An exposed strand edge poses two chemical problems at once: its backbone offers hydrogen bonds that demand precise alignment, while the nonpolar side chains beside it need a cover of matching shape. This site on a DUF3515 domain-containing protein from Micrococcaceae has such an edge, along with a serine-rich helix end and a long C-terminal tail.

The target sequence: MLPEVIGDAERRPTSSQATSAWGDPSQVVLRCGVEAPGPTTDPCVSVNNVDWVAHEDKSGIWTLTTYGRTPATEVVLDPNVIPSSTVLATLSDSASRIPAQKQCTSVEKAEKF

The starting minibinder, 87 residues long: GKEKRITKAEGKEEDINYFIYRPDGENLLIDIQIKGTKPKKMIRAIYMFLKSDKLLSDKKLDKLIKKLEKARKSGKELKLKEKLKIN

Structure prediction before any mutation:
């Protein structure tokens, strides 16, 4: 189940079952059922044991797509409007319901604090 | 505080590319190791996430990024584990 609120942004109706949105105007847009990313050298951020492949466009909008989980979940956000940590911490719980079959490289080699 | 790990989605097994950070009271705990990869995208990602999370002042963030860029340009392996005071 997806959260009703991310930060102060409230979930609002969308015209598609595969799309969810928070805020009006939208601060976070989620699309489920997208094609999982293939191998890439793009950065991977891990939050709550969910790996997200990150891409920034020319306007500074971030697209984050789950890695190693099929089907994948895509999240679009503007980091100047809502902190990425708030979004990913909240949405990783939902995204983790799809089991991971692989993970981003070098995560296991990182030292623990 | 919640730990964040920034790595690469693909790389050779011998490559080590990670950035881990989490708040711990008044400090931000940081662990970075960049070896044998294309670190420019990794440094950009470090900047993007730290800036978005607003855990460091712009001055401290710029200083950290300059340090990482200097190490990248010199070709040296960067290994850094420390506490930085939060704004």
């Amino acid at each position: 189940m997806l959260p009703e609120v991310i930060g102060d942004a409230e979930r609002r109706p969308t015209s598609s079952q595969a799309t969810s949105a928070w805020g009006d105007p939208s601060q976070v847009v989620l699309r489920c059922g997208v094609e999982a990313p293939g191998p890439t050298t793009d950065p991977c951020v891990s939050v709550n044991n969910v790996d997200w492949v990150a891409h920034e466009d020319k306007s500074g909008i971030w697209t984050l797509t789950t890695y190693g989980r099929t089907p994948a979940t895509e999240v679009v956000l503007d980091p100047n409007v809502i902190p990425s940590s708030t979004v990913l911490a909240t949405l990783s719980d939902s995204a983790s319901r799809i089991p991971a079959q692989k993970q981003c490289t070098s995560v296991e080699k990182a030292e623990k604090f | 505080g919640k730990e964040k790990r920034i790595t690469k989605a693909e790389g050779k097994e011998e490559d080590i590319n990670y950035f881990i950070y989490r708040p711990d009271g008044e400090n931000l705990l940081i662990d970075i190791q960049i070896k044998g990869t294309k670190p420019k995208k990794m440094i950009r990602a470090i900047y993007m996430f730290l800036k978005s999370d607003k855990l460091l002042s712009d001055k401290k963030l710029d200083k950290l990024i300059k340090k990482l860029e200097k190490a990248r340009k010199s070709g040296k392996e960067l290994k850094l584990k420390e506490k930085l005071k939060i704004n």

Every effect reported here rests on a computed assessment of the interface, and neither the structures nor the outcomes were measured.

In the starting model, the binder's first strand paired with target C44 and S46, and the following loop met target T40, D42 and T105. The binder's helix lay against target V45, W62 and S84, and its other strands met the tail around target F113. Each mutant was made from, and compared with, the best design so far, called the reference.

The mutant E10->D + D15->V + Y18->Q was predicted to bind worse than the start. In the binder's loop, E10 had rested on target P39 and made a backbone hydrogen bond to T40, while D15 had no lasting partner. Binder Y18, on the second strand, had touched target A110. The mutant could not be placed reliably, leaving the responsible change unclear.

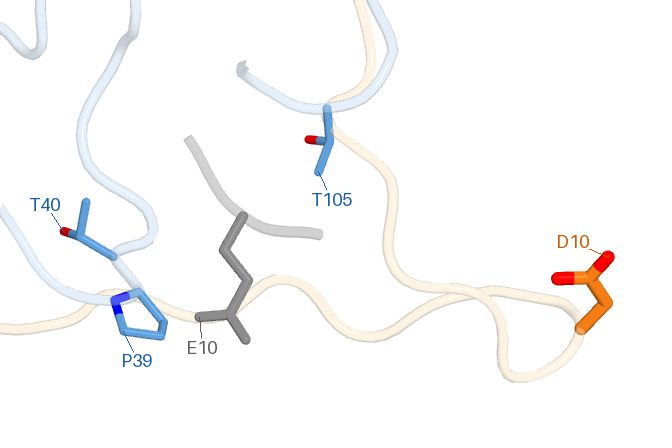
Binder E10->D near target P39, T40 and T105, with the old side chain gray, the new one orange and target residues blue. Throughout, dashed lines are the polar contacts of just the one model drawn; the text goes by what most predictions agree on, which may be fewer bonds.

K2->I, near the binder's N-terminus, was predicted to improve binding. The lysine had hydrogen-bonded to target N48, whereas isoleucine only grazed target V47, N48 and A89. Binder D53 also settled against target S85. A nonpolar side chain may suit this partly hydrophobic rim, although such light contacts explain little. This mutant became the reference.

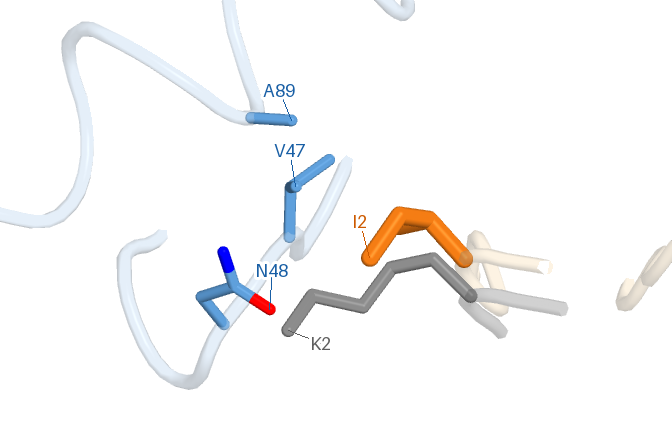
Binder K2->I beside target V47, N48 and A89.

With E10->S + F49->K + D53->H, predicted binding was much weaker. On the binder's helix, F49 had covered target V45, A54, W62 and S84, and D53 had hydrogen-bonded to target S84 and S85. Binder E10 had a hydrogen bond to target Y67 in this reference. No dependable pose emerged. A charge in the hydrophobic patch is a plausible cost, but all three changes altered interface residues.

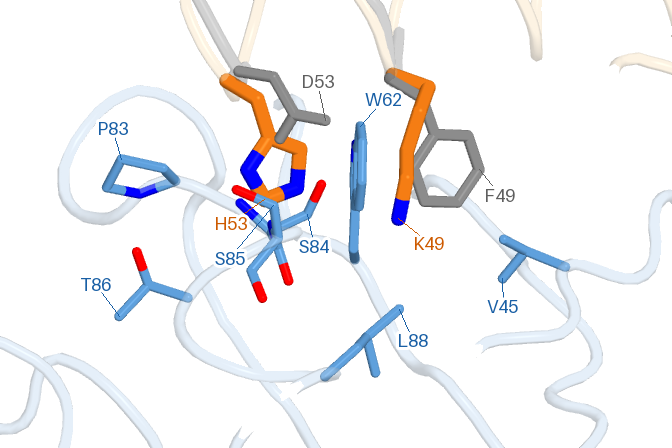
Binder F49->K and D53->H with target V45, W62, S84 and S85.

A9->S + E10->D + K54->L, all in binder loops, was predicted to impair binding severely. Binder A9 had nestled against target T40 and Y67, next to the contacts of binder E10, while binder K54 had no regular partner. The mutant's placement was uncertain. Added polarity at position 9 or shorter reach at position 10 may have unsettled the loop.

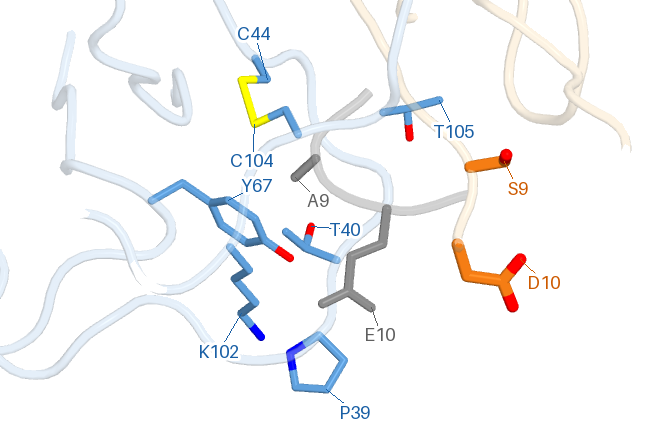
Binder A9->S and E10->D among target P39, T40, Y67 and T105.

I6->W + A9->L + L29->F was predicted to destabilize the complex greatly. Binder I6, on the first strand, had touched target V45; binder A9 had touched target T40 and Y67; and binder L29, on the third strand, had touched target F113. The binder adopted a different pose in which none of the replacements held a contact. All three were larger, suggesting that at least one exceeded the available room.

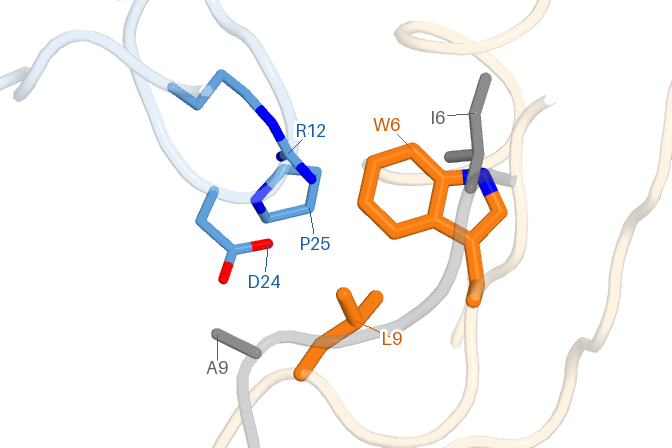
Binder I6->W and A9->L, shown with target R12, D24 and P25.

I32->A, on the binder's third strand, sharply reduced predicted binding. Neither side chain consistently reached the target, yet binder I6 lost target V45, and binder T7 and E10 lost hydrogen bonds to target T105 and Y67, respectively. The effect was presumably indirect, perhaps through packing within this particular binder sequence.

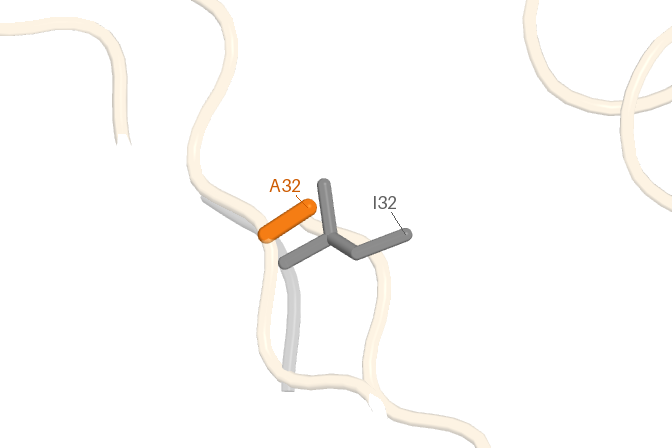
Binder I32->A, with no target residue close enough to draw.

The mutant D53->P was predicted to bind far worse. The binder's aspartate had hydrogen-bonded to target S84 and S85, including the S85 backbone. Proline has no side-chain acceptor and can distort a helix, so either property could account for the lack of a reliable pose.

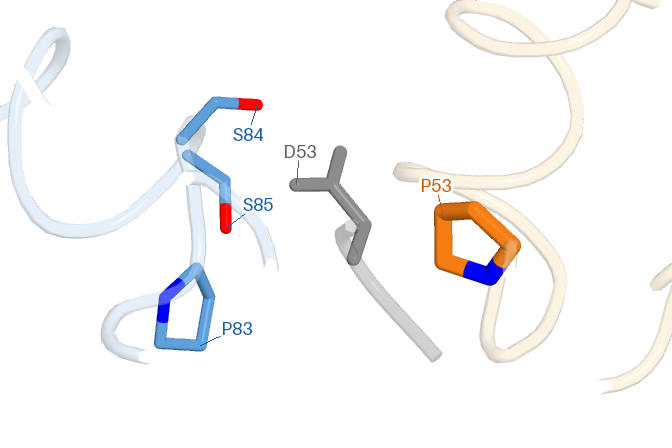
Binder D53->P next to target P83, S84 and S85.

For I6->V + K8->A + Y18->E, predicted binding was weaker. Binder V6 still touched target V45, and binder A8 kept the backbone bonds to target T105. Binder position 18 left target V107 for S106, K109 and A110, with a hydrogen bond to the A110 backbone. Elsewhere, binder T7 lost its bond to target T105, and binder D53 its packing against target S85. The new tail contacts apparently did not repay the losses.

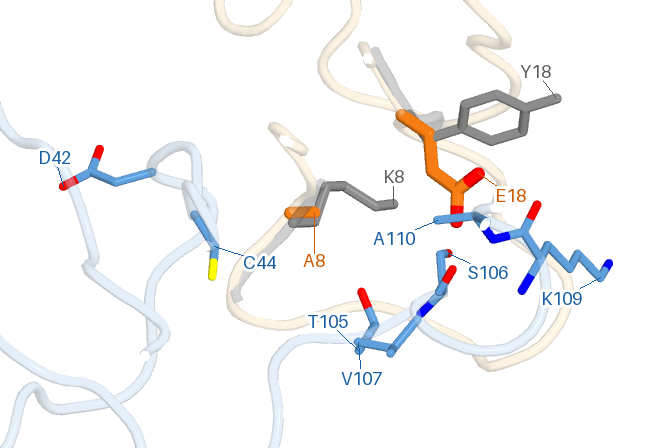
Binder K8->A and Y18->E along target T105, S106, V107, K109 and A110.

D31->N + I32->A + F49->I was predicted to stabilize the complex. On the third strand, binder D31 had only skimmed the tail, but asparagine hydrogen-bonded to the backbone of target E111 and lay against F113. Removing a negative charge near that glutamate may have helped. Binder I49 kept only target V45 of the phenylalanine's partners, while binder A45 gained target W62, binder I20 gained target F113, and binder Y21 bonded to target S85. Some contacts disappeared, including that of binder M48 with target E56.

No single change can take the credit, and I32->A had been costly alone, so its effect was either outweighed or altered by its companions. All three were carried into the new reference.

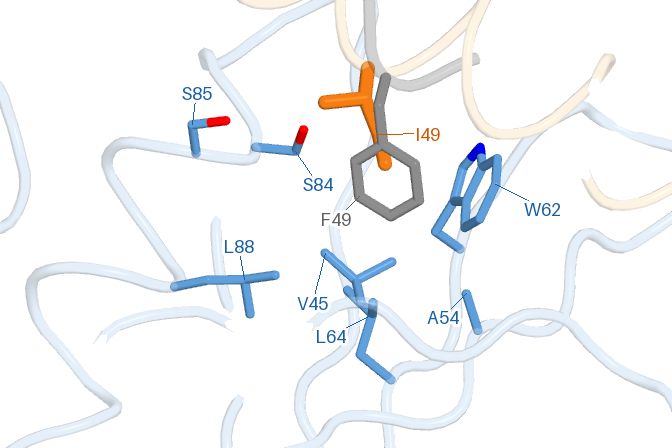
Binder F49->I facing target V45, A54, W62 and S84.

D15->K, a charge reversal in the binder's loop, was predicted to impair binding. Neither residue had a persistent target partner, but packing was lost between binder E10 and target Y67, and between binder I20 and target V107. The contacts do not reveal how the charge produced this.

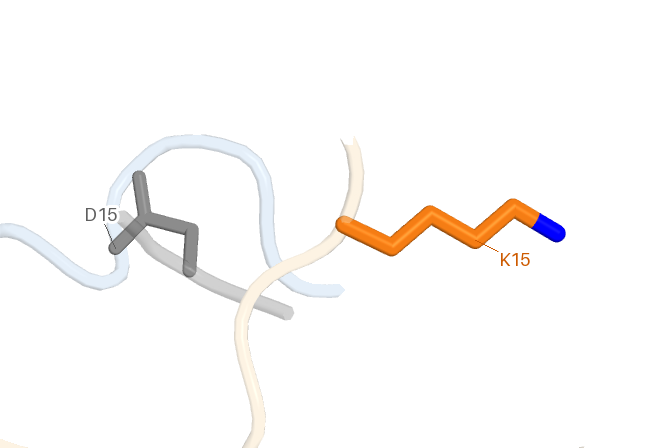
Binder D15->K, with no target residue within drawing distance.

With E10->I, predicted binding was greatly reduced. The binder's glutamate had both leaned on target Y67 and hydrogen-bonded to it, and the mutant had no trustworthy pose. Isoleucine is shorter, branched and unable to make that bond, suggesting that this loop position needs reach as well as a polar tip.

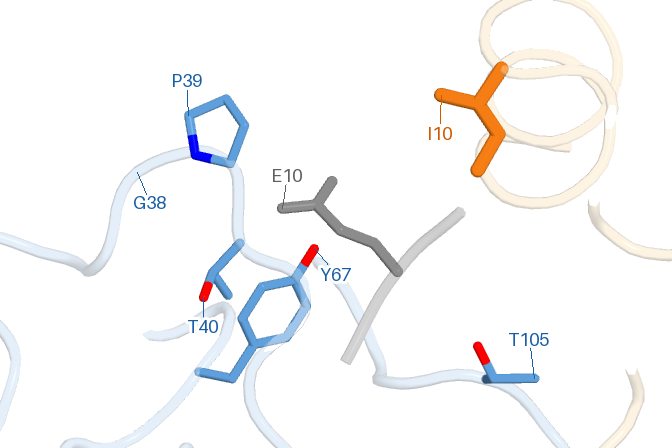
Binder E10->I near target P39, T40 and Y67.

K4->I + K8->F + D15->E was predicted to bind much worse. Binder position 4 lost target V47 and S85, position 8 lost its backbone bonds to target T105, and binder E15 merely brushed target S106. The pose shifted: the first strand came unpaired from target C44 and S46, and binder N31 paired with target N48 instead. That arrangement seems a poor substitute, though its trigger was not isolated.

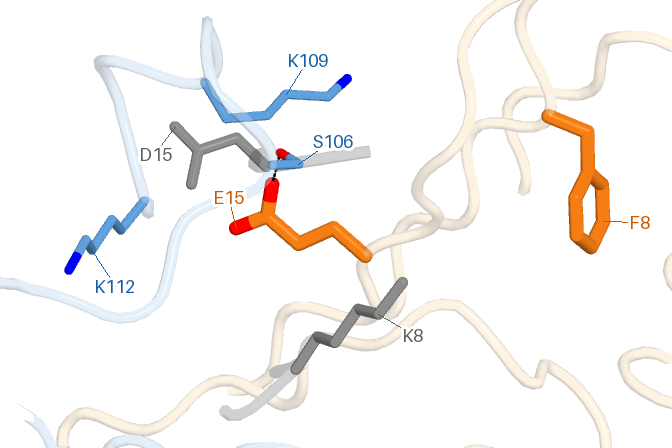
Binder K8->F and D15->E, shown with target S106, K109 and K112.

Y18->I, on the binder's second strand, was predicted to destabilize the complex substantially. The tyrosine had spanned target V107 and A110, and without it the binder could not be positioned with confidence. A broad ring may bridge this stretch of tail in a way that a compact aliphatic group cannot.

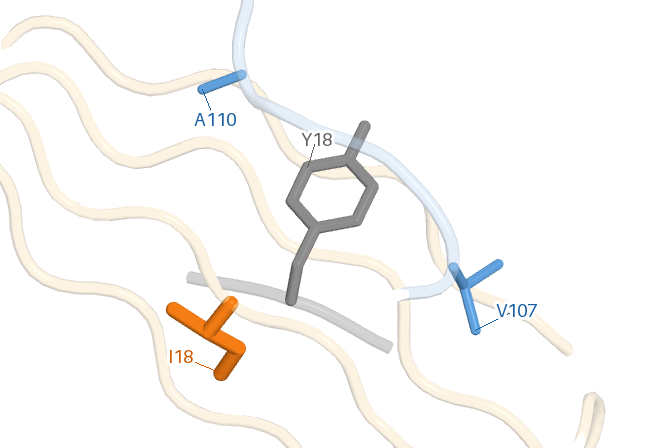
Binder Y18->I beside target V107 and A110.

K8->F by itself left predicted binding essentially unchanged. The binder's loop kept its bonds to target T105, as might be expected of bonds made by the backbone, and the ring added a contact with target P43 to no evident benefit. This change alone was therefore insufficient to explain the earlier shift in pose. The reference kept its lysine.

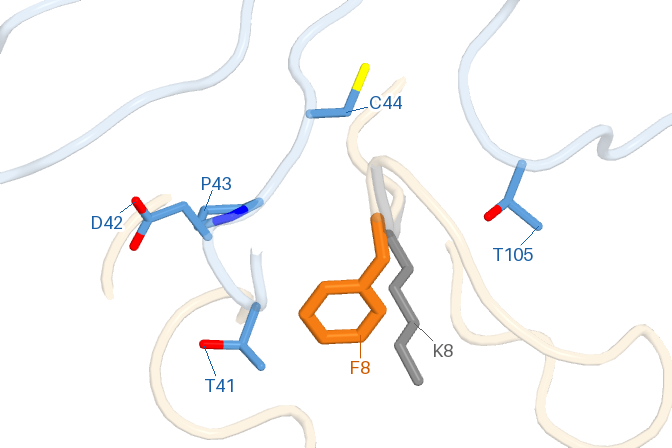
Binder K8->F with target D42, P43, C44 and T105.

After L29->I, predicted binding was weaker. The binder's leucine had rested on target F113, but its isomer held no contact. Binder N31 and K81 also lost hydrogen bonds to the backbone of target E111 and K112, respectively. Moving the branch point probably spoiled a fit that helped hold the tail.

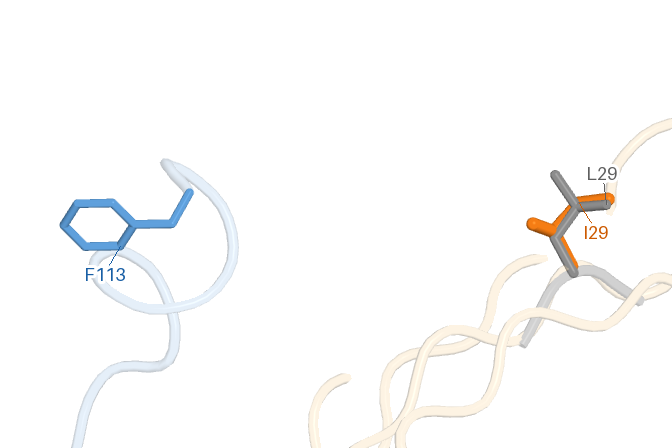
Binder L29->I next to target F113.

K4->V, on the binder's first strand, made predicted binding stronger. Lysine had touched target V47 and S85, and valine kept only V47. Binder I2 now sat against target A89, although binder Y21 lost its bond to target S85. Valine favors strands and offers an uncharged surface to a hydrophobic neighbor, either of which could explain the gain. This mutant became the reference.

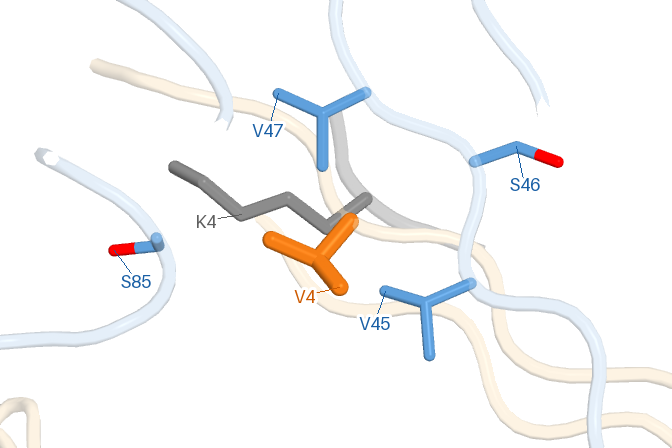
Binder K4->V alongside target V45, S46, V47 and S85.

E3->S + I49->Y + S52->K was predicted to impair binding heavily. Binder position 3 stayed at the fringe of the interface. On the helix, binder Y49 retained target V45 and S84 but lost W62. Binder K52 stayed on target P79 but traded the serine's hydrogen bonds with target S84 for one with N80, and binder D53 lost its bond to the target S85 backbone. The larger side chains may together have disturbed the seating of the helix.

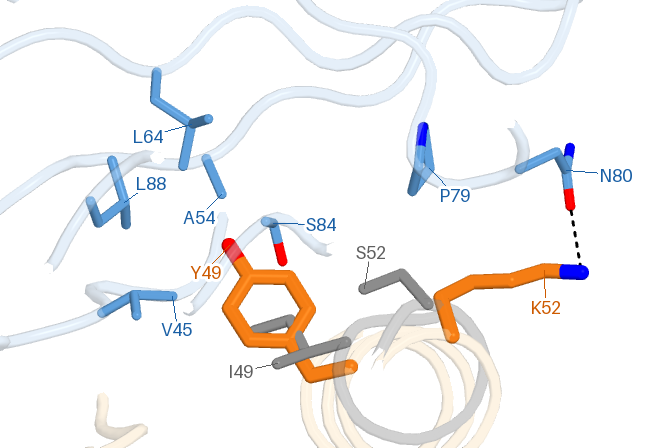
Binder I49->Y and S52->K among target V45, P79, N80 and S84.

The mutant V4->D was predicted to bind far worse. The binder's valine had lain against target V47, and the aspartate version yielded no convincing pose. Lysine had been tolerated here, so charge as such is an incomplete explanation. Aspartate lacks lysine's long hydrocarbon stem and is poorly suited to strands, which may matter more.

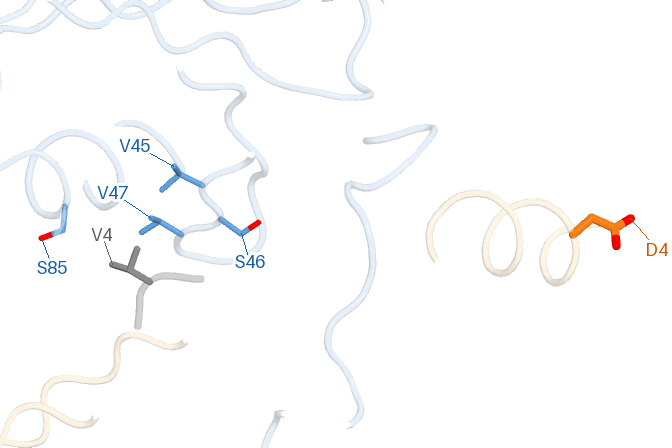
Binder V4->D opposite target V45, S46, V47 and S85.

The best design overall carried K2->I + K4->V + D31->N + I32->A + F49->I. It was predicted to bind far better than the start, with a confidently modelled interface.

Its sequence: GIEVRITKAEGKEEDINYFIYRPDGENLLINAQIKGTKPKKMIRAIYMILKSDKLLSDKKLDKLIKKLEKARKSGKELKLKEKLKIN

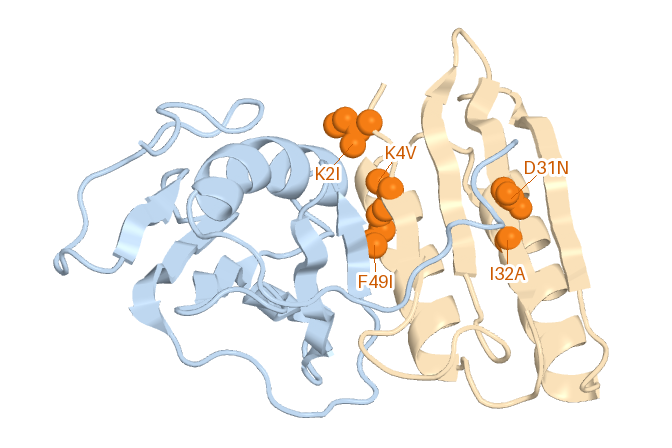
The whole final complex, with the target pale blue, the binder pale orange and side chains that differ from the start as orange spheres.

The predictions favor a binder that pairs its backbone with the target: positions 5 and 7 with target S46 and C44, and positions 8 and 9 with target T105. Beside that pairing, they favor nonpolar residues, with isoleucine at binder position 2 against target A89 and valine at 4 against target V47. Binder position 8 accepts lysine or phenylalanine, whereas 10 is best left as a glutamate reaching target Y67. Along the tail, the preferred binder residues are tyrosine at 18 over target V107 and A110, and leucine at 29 on target F113. On the helix, they favor aspartate at 53 to bond with target S84 and S85.

Evidence from combined changes is less certain, but points to alanine at binder position 9, asparagine at 31 for the tail's backbone, isoleucine at 49 over target V45 and W62, and serine at 52 for target S84. The predictions argue against aspartate at binder position 4, isoleucine at 10, 18 or 29, lysine at 15 and proline at 53, and more tentatively against extra bulk at 6, 9 or 52 and lysine or tyrosine at 49.